Researcher: The target is a head-tail adaptor protein from Leptospira, possibly just one domain of it: MILSSLAQSLLPHRKNVSLFVKGPKAKDDNGEWHDSIAVRHDLIWPTTSVSSRQFQLSADGDYTTEDRNFFQLITEESLFDIKQGDEFLYKTTYFVVKDIKDMTEEAGYLRYVCKKKIPQTPPRTS

The starting binder is a nanobody of 122 residues: QVQLVESGGGLVQAGGSLRLSCAASGLTVDDYAMGWFRQAPGKEREFVAAILRSGITRYADSVKGRFTISRDNSKNTQYLQMNSLKPEDTAVYYCAASFGIPLKWQDGVDYWGQGTQVTVSS

Modelled complex:
């Protein structure tokens, strides 16, 4: 599959990242809800810091250069199903998905706009 | 136990509309990628539509612009609104739920419904 010019510009930014897809909440035998168990995926996906231009264009204005974009390139037939609240790990820092920009038709990728997680608590995986 | 139960199928004239429903139990529809596949006689089961947990929708090219997938969390149900139906849409329609890898290929489906027949007469 031939990548668009925009998607090709992301290739130098591919890094080792981990995606944590949070599972459904569950009730225990006492009727109490549990936090979701996340499934971890180790991936090589483009990622960039949120730029000054990017947060100047945001209506919310909440982002800083500590926040990150993660990109899912549409070069395979299937997509990871990622939603707000799922998490990424890049190097030693966890990020939470806050917004999803679906550029699939325009550019052949999804952009996940993520805030640096506060506090830096790893997602539960077991 | 997870169950997906389809309803709303039937016979309709070409150009008509139907709305399929898939009521879920044992899972919450906004925690999964939800979708529809269909199988015509003598053909392989094929992807029709999906709605991801994020709310992003995907459609097979053959139904784009005519079908709309949606979900109603208060009823724990997903829907497929099928407009401008053609005889080529005749098939058994299956509700599907997937966690993790949505959706183009039936190998990623974790739970299936039993199917509902849709027949479009010319």
């Amino acid at each position: 599959m031939i990548l668009s010019s925009l998607a090709q510009s992301l290739l130098p930014h591919r890094k080792n990242v981990s995606l944590f897809v949070k599972g459904p909440k569950a009730k225990d035998d006492n009727g109490e809800w549990h936090d979701s168990i996340a499934v971890r995926h180790d991936l090589i996906w483009p990622t960039t810091s949120v730029s000054s231009r990017q947060f100047q264009l945001s209506a919310d204005g909440d982002y800083t250069t500590e926040d990150r974009n993660f990109f899912q390139l549409i070069t395979e037939e299937s997509l990871f199903d990622i939603k707000q609240g799922d998490e990424f790990l890049y190097k030693t820092t966890y990020f939470v998905v806050k917004d999803i920009k679906d550029m699939t038709e325009e550019a052949g990728y999804l952009r996940y706009v993520c805030k640096k997680k506060i506090p830096q608590t790893p997602p539960r995986t077991s | 136990q997870v169950q997906l139960v389809e309803s709303g199928g039937g016979l309709v004239q070409a150009g008509g509309s139907l709305r399929l429903s898939c009521a879920a139990s044992g899972l919450t529809v906004d925690d999964y990628a939800m979708g529809w596949f269909r199988q015509a006689p003598g053909k392989e089961r094929e992807f029709v539509a999906a709605i991801l947990r994020s709310g992003i929708t995907r459609y097979a090219d053959s139904v784009k612009g005519r079908f709309t997938i949606s979900r109603d969390n208060s009823k724990n149900t997903q829907y497929l609104q099928m407009n401008s139906l053609k005889p080529e849409d005749t098939a058994v329609y299956y509700c599907a739920a997937s966690f993790g890898i949505p959706l183009k290929w039936q190998d990623g489906v974790d739970y299936w419904g039993q199917g509902t027949q849709v027949t479009v007469s010319s």

Where does it sit?

Modeller: Every structure and binding outcome here is computed, not measured. Numbering runs sequentially along each chain, without an antibody scheme. The site takes in target residues 21 to 25, the stretch around Asp81, and a patch around Asp102.

In the binder's CDR1, Asp31 and Tyr32 rest against target Pro24. In CDR2, Arg53 forms salt bridges with target Asp81 and Asp86, while Ile56 and Arg58 meet target Asp102. In CDR3, Phe99 lies along target Val21 to Gly23, Pro102 touches target Leu79, and Trp105 touches target Glu77.

Researcher: Call the best design so far the reference. In the first trial, does Ile56 to Val make a better or a worse binder?

Modeller: A worse binder, by prediction. Ile56 leans against target Asp102, and with valine the complex cannot be placed reliably. Valine is one carbon shorter, so it may lack the reach for that contact.

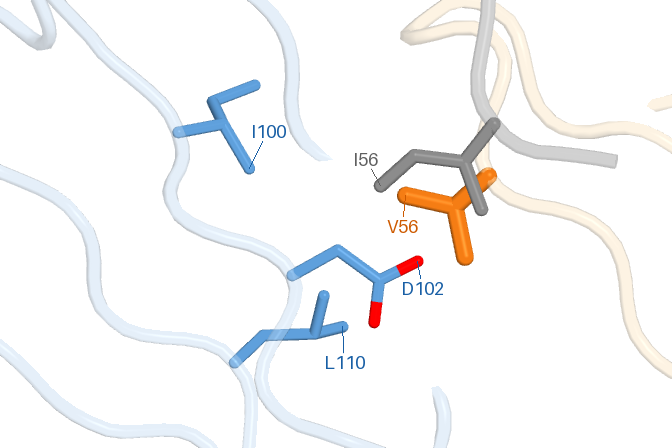
Binder Ile56 to Val, with the old side chain in gray, the new in orange, and target Ile100, Asp102 and Leu110 in blue. The close-ups each come from a single predicted structure, whose polar contacts are dashed; some don't hold up in repeat predictions, and the text doesn't count them.

Researcher: Would a variant with Gly100 to Pro and Gln106 to Glu, both in CDR3, bind better or worse than the reference?

Modeller: Far better, as modelled, and it becomes the reference. Gly100 only grazes target Phe80 and Asp81, whereas Pro100 makes a backbone-to-backbone hydrogen bond with that aspartate. Position 106 has no stable target contact before or after, and binder Trp105 loses its contact with target Glu77. Proline may stiffen the loop in a useful shape, but the swaps come together, so neither can take the credit alone.

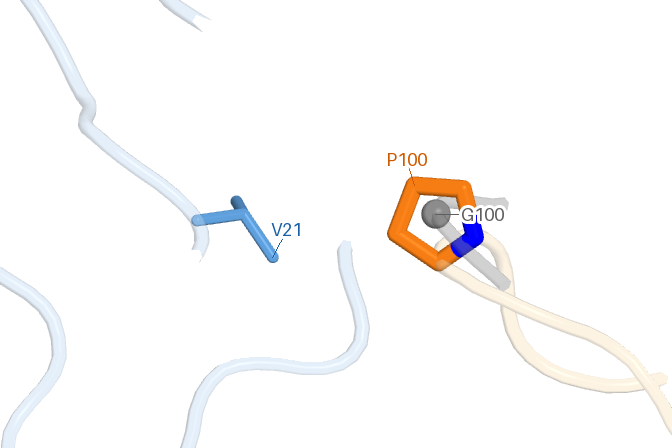
Binder Gly100 to Pro, shown with target Val21.

Researcher: Hypothetically, would Ile56 to Arg make binding worse or better?

Modeller: Worse, the prediction says. Arginine keeps the contact with target Asp102, adds a salt bridge to it and reaches target Leu110, so the contacts do not explain the decline. Together with valine, it suggests that isoleucine's size and shape suit this spot.

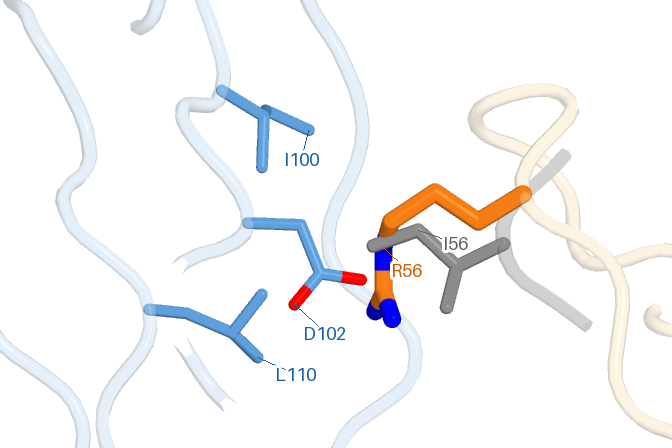
Binder Ile56 to Arg, with target Ile100, Asp102 and Leu110.

Researcher: Where does Arg53 to Gln land relative to the reference?

Modeller: Far below it in predicted binding. Besides its salt bridges to target Asp81 and Asp86, Arg53 hydrogen-bonds to the target backbone at Lys22 and Asp81, and lies against target Lys83 despite their like charges. Glutamine yields no dependable binding arrangement. It can donate hydrogen bonds, but is probably too short and, being neutral, cannot balance the acids.

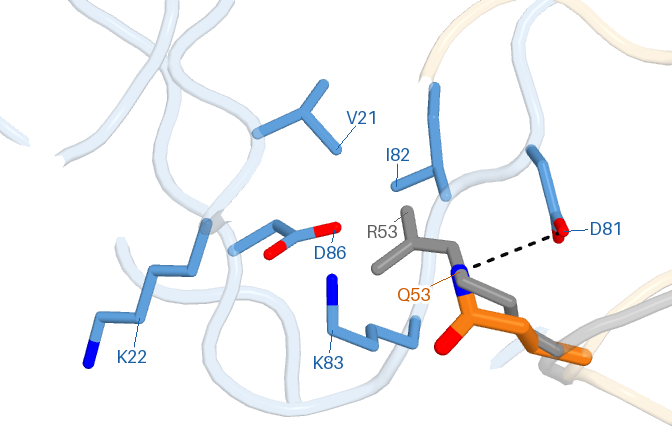
Binder Arg53 to Gln, with target Lys22, Asp81, Lys83 and Asp86.

Researcher: Does Arg53 to Asn give a better or a worse binder?

Modeller: A far worse one, as computed. Arginine's network around target Asp81 gives way to an uncertain placement. Asparagine carries glutamine's amide on an even shorter stalk, so it presumably has the same shortcomings.

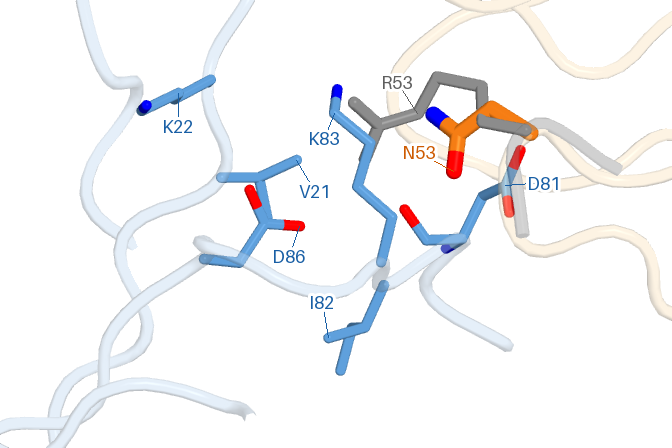
Binder Arg53 to Asn, with target Lys22, Asp81 and Asp86.

Researcher: Would Ser54 to Trp, next door in CDR2, bind better or worse than the reference?

Modeller: Far worse, by prediction. The small serine sits against target Lys83, and with tryptophan no trustworthy complex emerges. A bulky indole may not fit so close to where binder Arg53 engages the target.

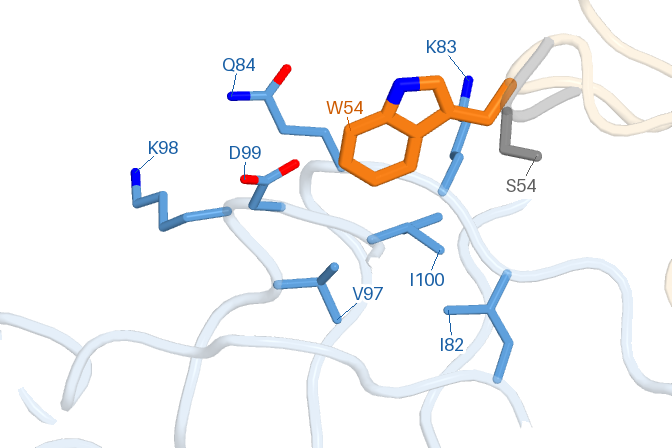
Binder Ser54 to Trp, with target Ile82, Lys83, Gln84 and Val97 through Ile100.

Researcher: Would Arg53 to His make the nanobody worse at binding, or better?

Modeller: Much worse, as modelled. The binding arrangement becomes uncertain. Histidine is shorter and mostly uncharged at neutral pH, which likely makes it a poor substitute in the salt bridges to target Asp81 and Asp86.

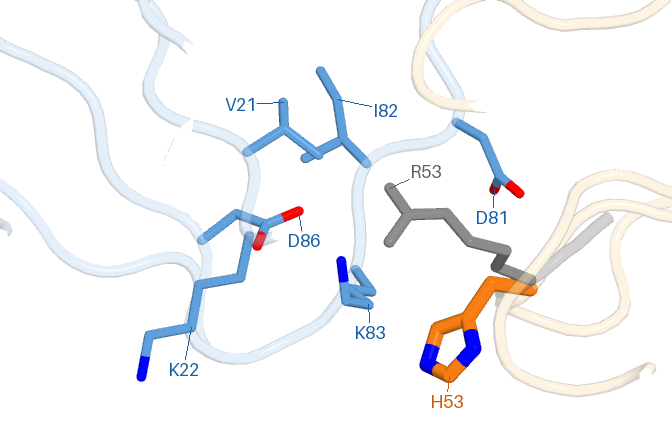
Binder Arg53 to His, with target Asp81, Lys83 and Asp86.

Researcher: Where does the Arg53 to Met variant land?

Modeller: Far below the reference in the predictions, with no reliable placement. Methionine could mimic the nonpolar stem that arginine offers target Lys83, but it has no charged, hydrogen-bonding tip. A long, flexible chain alone seems insufficient.

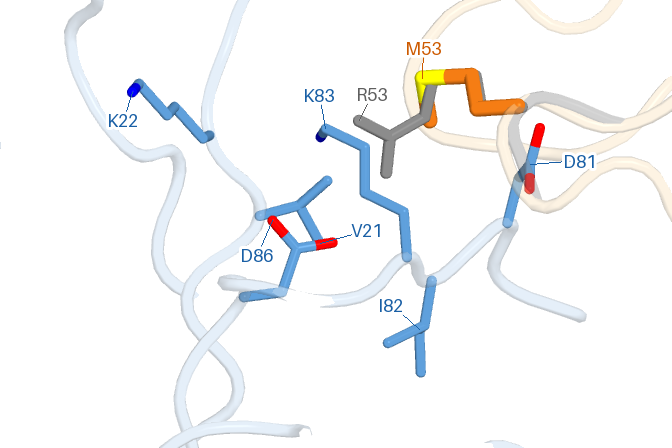
Binder Arg53 to Met, with target Asp81, Ile82, Lys83 and Asp86.

Researcher: Does Ser54 to Arg turn this into a better or a worse binder?

Modeller: A far worse binder is predicted. Serine touches target Lys83, while the arginine variant finds no convincing fit. Charge repulsion could contribute, but neutral tryptophan also fares badly, so bulk is the simpler inference.

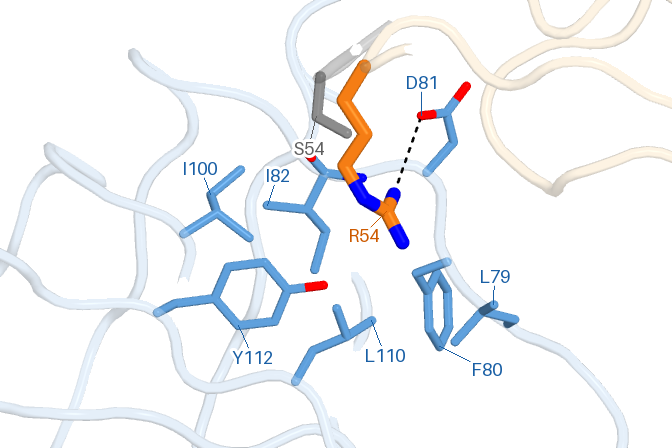
Binder Ser54 to Arg, with target Leu79 through Ile82, Leu110 and Tyr112.

Researcher: Would Arg53 to Tyr bind better or worse than the reference?

Modeller: Far worse, as computed, and its contacts are too uncertain to describe. A ring and a hydroxyl apparently cannot replace arginine between target Asp81 and Asp86. Every replacement here lacks the guanidinium group, which combines positive charge with hydrogen-bond donors at long reach.

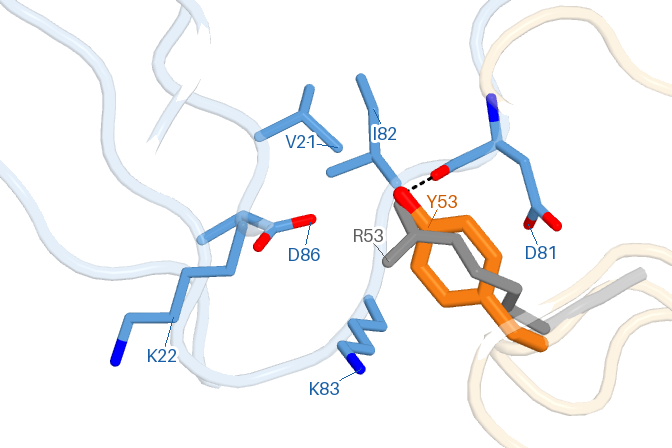
Binder Arg53 to Tyr, with target Lys22, Asp81 and Asp86.

Researcher: Hypothetically, would Pro100 to Leu make binding worse or better?

Modeller: Far worse, by prediction. Leucine touches target Val39, but the backbone hydrogen bond to target Asp81 disappears. Without proline's ring restraining its backbone, CDR3 may settle differently.

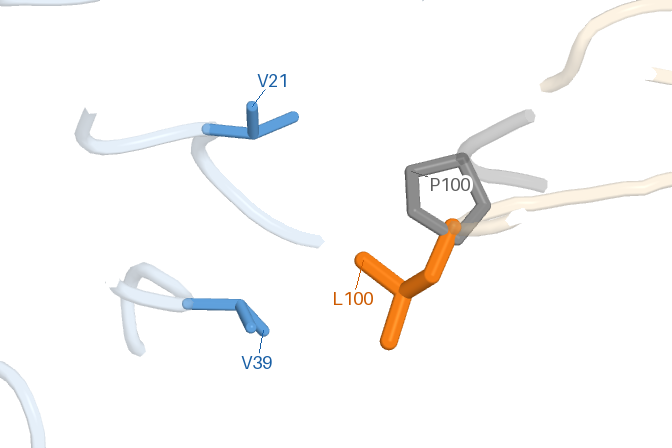
Binder Pro100 to Leu, with target Val21 and Val39.

Researcher: Where does Tyr32 to Ile, in CDR1, land relative to the reference?

Modeller: Below it, as modelled. Both side chains contact target Pro24. Elsewhere, binder Asp31 gains a hydrogen bond to the backbone of target Lys25, and binder Phe99 and Ile101 pick up target Val39 and Ser78, respectively. Those gains leave the decline unexplained, though aromatic rings often stack well against proline, and isoleucine has no ring to offer.

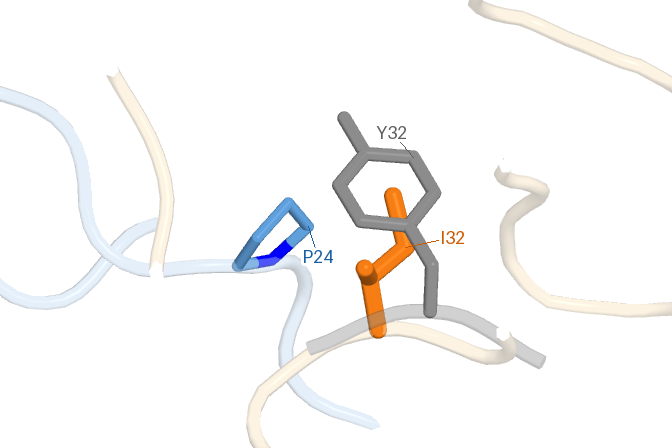
Binder Tyr32 to Ile, with target Pro24.

Researcher: Does Ile101 to Thr, in CDR3, make a better or a worse binder?

Modeller: A better binder in the predictions, and the new reference. Either residue only brushes target Leu79 and Asp81. The gains are hydrogen bonds elsewhere, from binder Asp31 to the backbone of target Lys25 and from binder Arg58 to target Thr104. The smaller, more polar threonine may help indirectly, by changing how the nanobody sits.

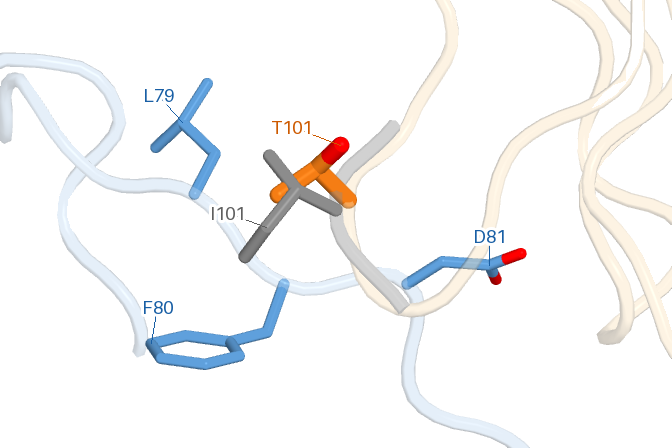
Binder Ile101 to Thr, with target Leu79, Phe80 and Asp81.

Researcher: Would Trp105 to Lys, in the same loop, bind better or worse than that reference?

Modeller: Better, as computed, so this swap is carried forward too. Trp105 by now only skims target Leu79, and lysine makes no lasting target contact, so no new interaction accounts for the gain. Perhaps a position with so little to bury suits a water-loving side chain better than a large aromatic one.

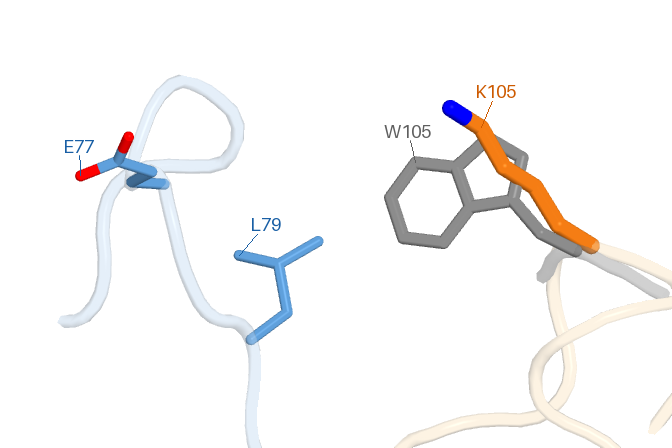
Binder Trp105 to Lys, with target Glu77 and Leu79.

Researcher: Would Pro100 to Tyr make this binder worse or better?

Modeller: Far worse in predicted binding. In the current reference, Pro100 nestles against target Phe80 as well as hydrogen-bonding to target Asp81. Tyrosine keeps that backbone bond but trades target Phe80 for Val39. The bond alone therefore seems not to explain proline's advantage.

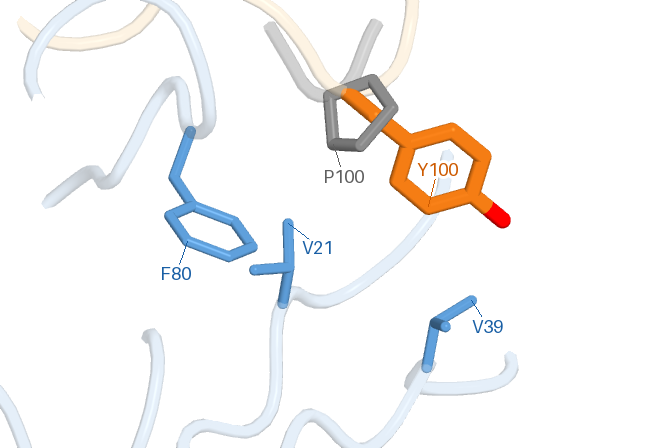
Binder Pro100 to Tyr, with target Val21, Val39 and Phe80.

Researcher: Where does Arg58 to Gln, in CDR2, land against the reference?

Modeller: Below it, by prediction. Arg58 forms a salt bridge with target Asp102, and both touches and hydrogen-bonds to target Thr104. The shorter, neutral glutamine holds none of these steadily, which probably loosens this side of the interface.

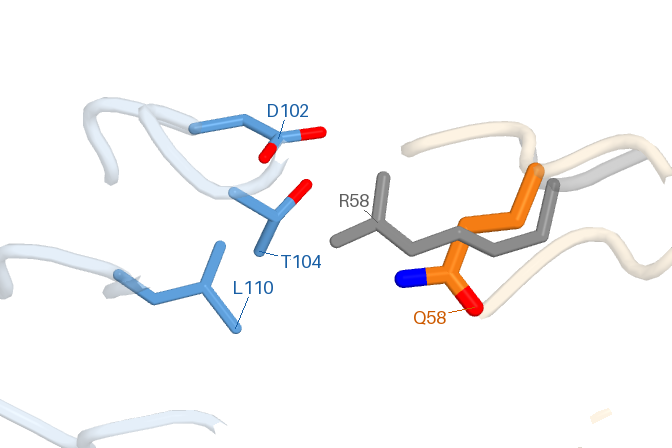
Binder Arg58 to Gln, with target Asp102, Thr104 and Leu110.

Researcher: Does Pro100 to Phe give a better or a worse binder?

Modeller: A far worse one, as modelled. Phenylalanine retains the backbone bond to target Asp81 and the contact with target Phe80, and adds target Val21 and His41. However, binder Phe99 loses target Val21, so the new ring may displace its neighbour. Across leucine, tyrosine and phenylalanine, the likely common cost is losing proline's compact, constrained shape.

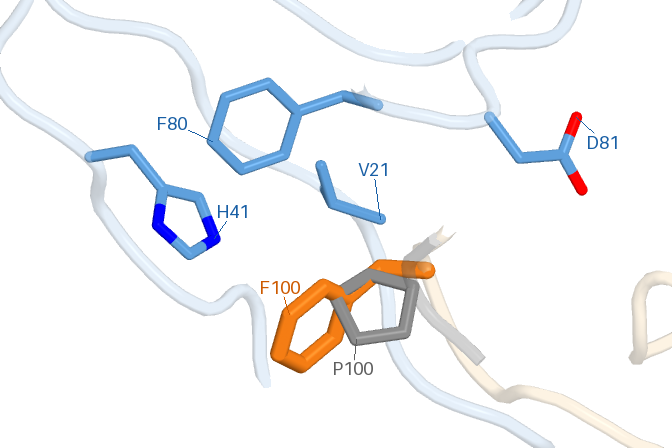
Binder Pro100 to Phe, with target Val21, His41, Phe80 and Asp81.

Researcher: Would a variant pairing Leu52 to Arg in CDR2 with Pro102 to Arg in CDR3 bind better or worse than the reference?

Modeller: Worse, according to the prediction. Position 52 contacts target Asp81 either way. Arg102 keeps proline's contacts with target Leu79 and Asp81 and adds hydrogen bonds to target Gln72 and the Leu79 backbone, but gives up target Phe80. Binder Pro100 loses that phenylalanine too, and framework Lys64 loses its salt bridge to target Glu105. These losses may outweigh the new bonds, though this trial cannot separate the two swaps.

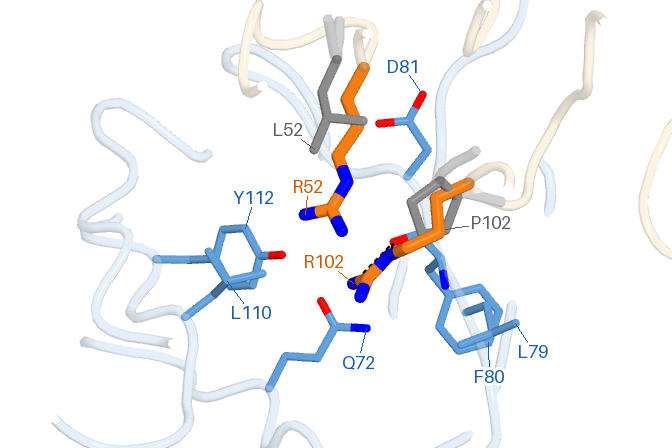
Binder Leu52 to Arg and Pro102 to Arg, with target Gln72, Leu79, Phe80 and Asp81.

Researcher: Which design comes out best overall?

Modeller: The one carrying Gly100 to Pro, Ile101 to Thr, Trp105 to Lys and Gln106 to Glu: QVQLVESGGGLVQAGGSLRLSCAASGLTVDDYAMGWFRQAPGKEREFVAAILRSGITRYADSVKGRFTISRDNSKNTQYLQMNSLKPEDTAVYYCAASFPTPLKKEDGVDYWGQGTQVTVSS

It is predicted to bind far better than the start, with a confidently modelled interface. All four swaps lie in CDR3.

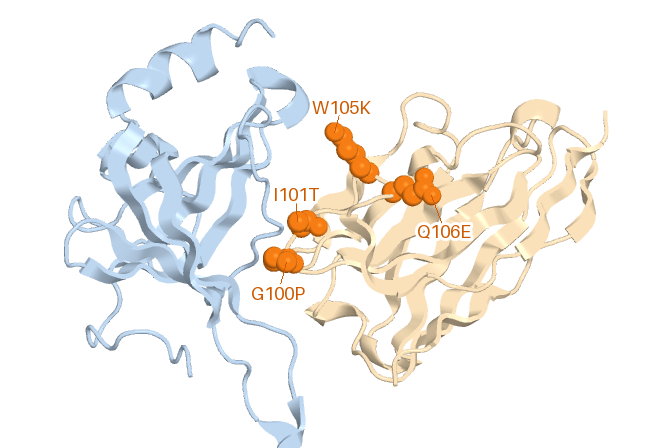
The whole final complex, with the target in pale blue, the binder in pale orange, and side chains that differ from the start as orange spheres.

Researcher: So what does this target want from a binder?

Modeller: The predictions favor arginines facing its acidic patches, above all binder Arg53 at target Asp81 and Asp86, then Arg58 at target Asp102 and Thr104. Between them, they favor a small serine at binder position 54 and isoleucine at 56. In CDR3 they strongly favor Pro100, compact against target Phe80 and backbone-bonded to target Asp81. In CDR1 they prefer aromatic Tyr32 to isoleucine against target Pro24. Binder Leu52, Phe99 and Pro102 supply further nonpolar contact, though no trial isolates their worth. At the fringe, polar Thr101 and Lys105 do better than the binder's original hydrophobic residues.

The predictions argue against replacing Arg53 or Arg58, putting bulk at binder positions 54 or 100, and introducing arginines at 52 and 102 together. They also caution against judging a swap by its added contacts, since several variants gain some and are still expected to bind worse.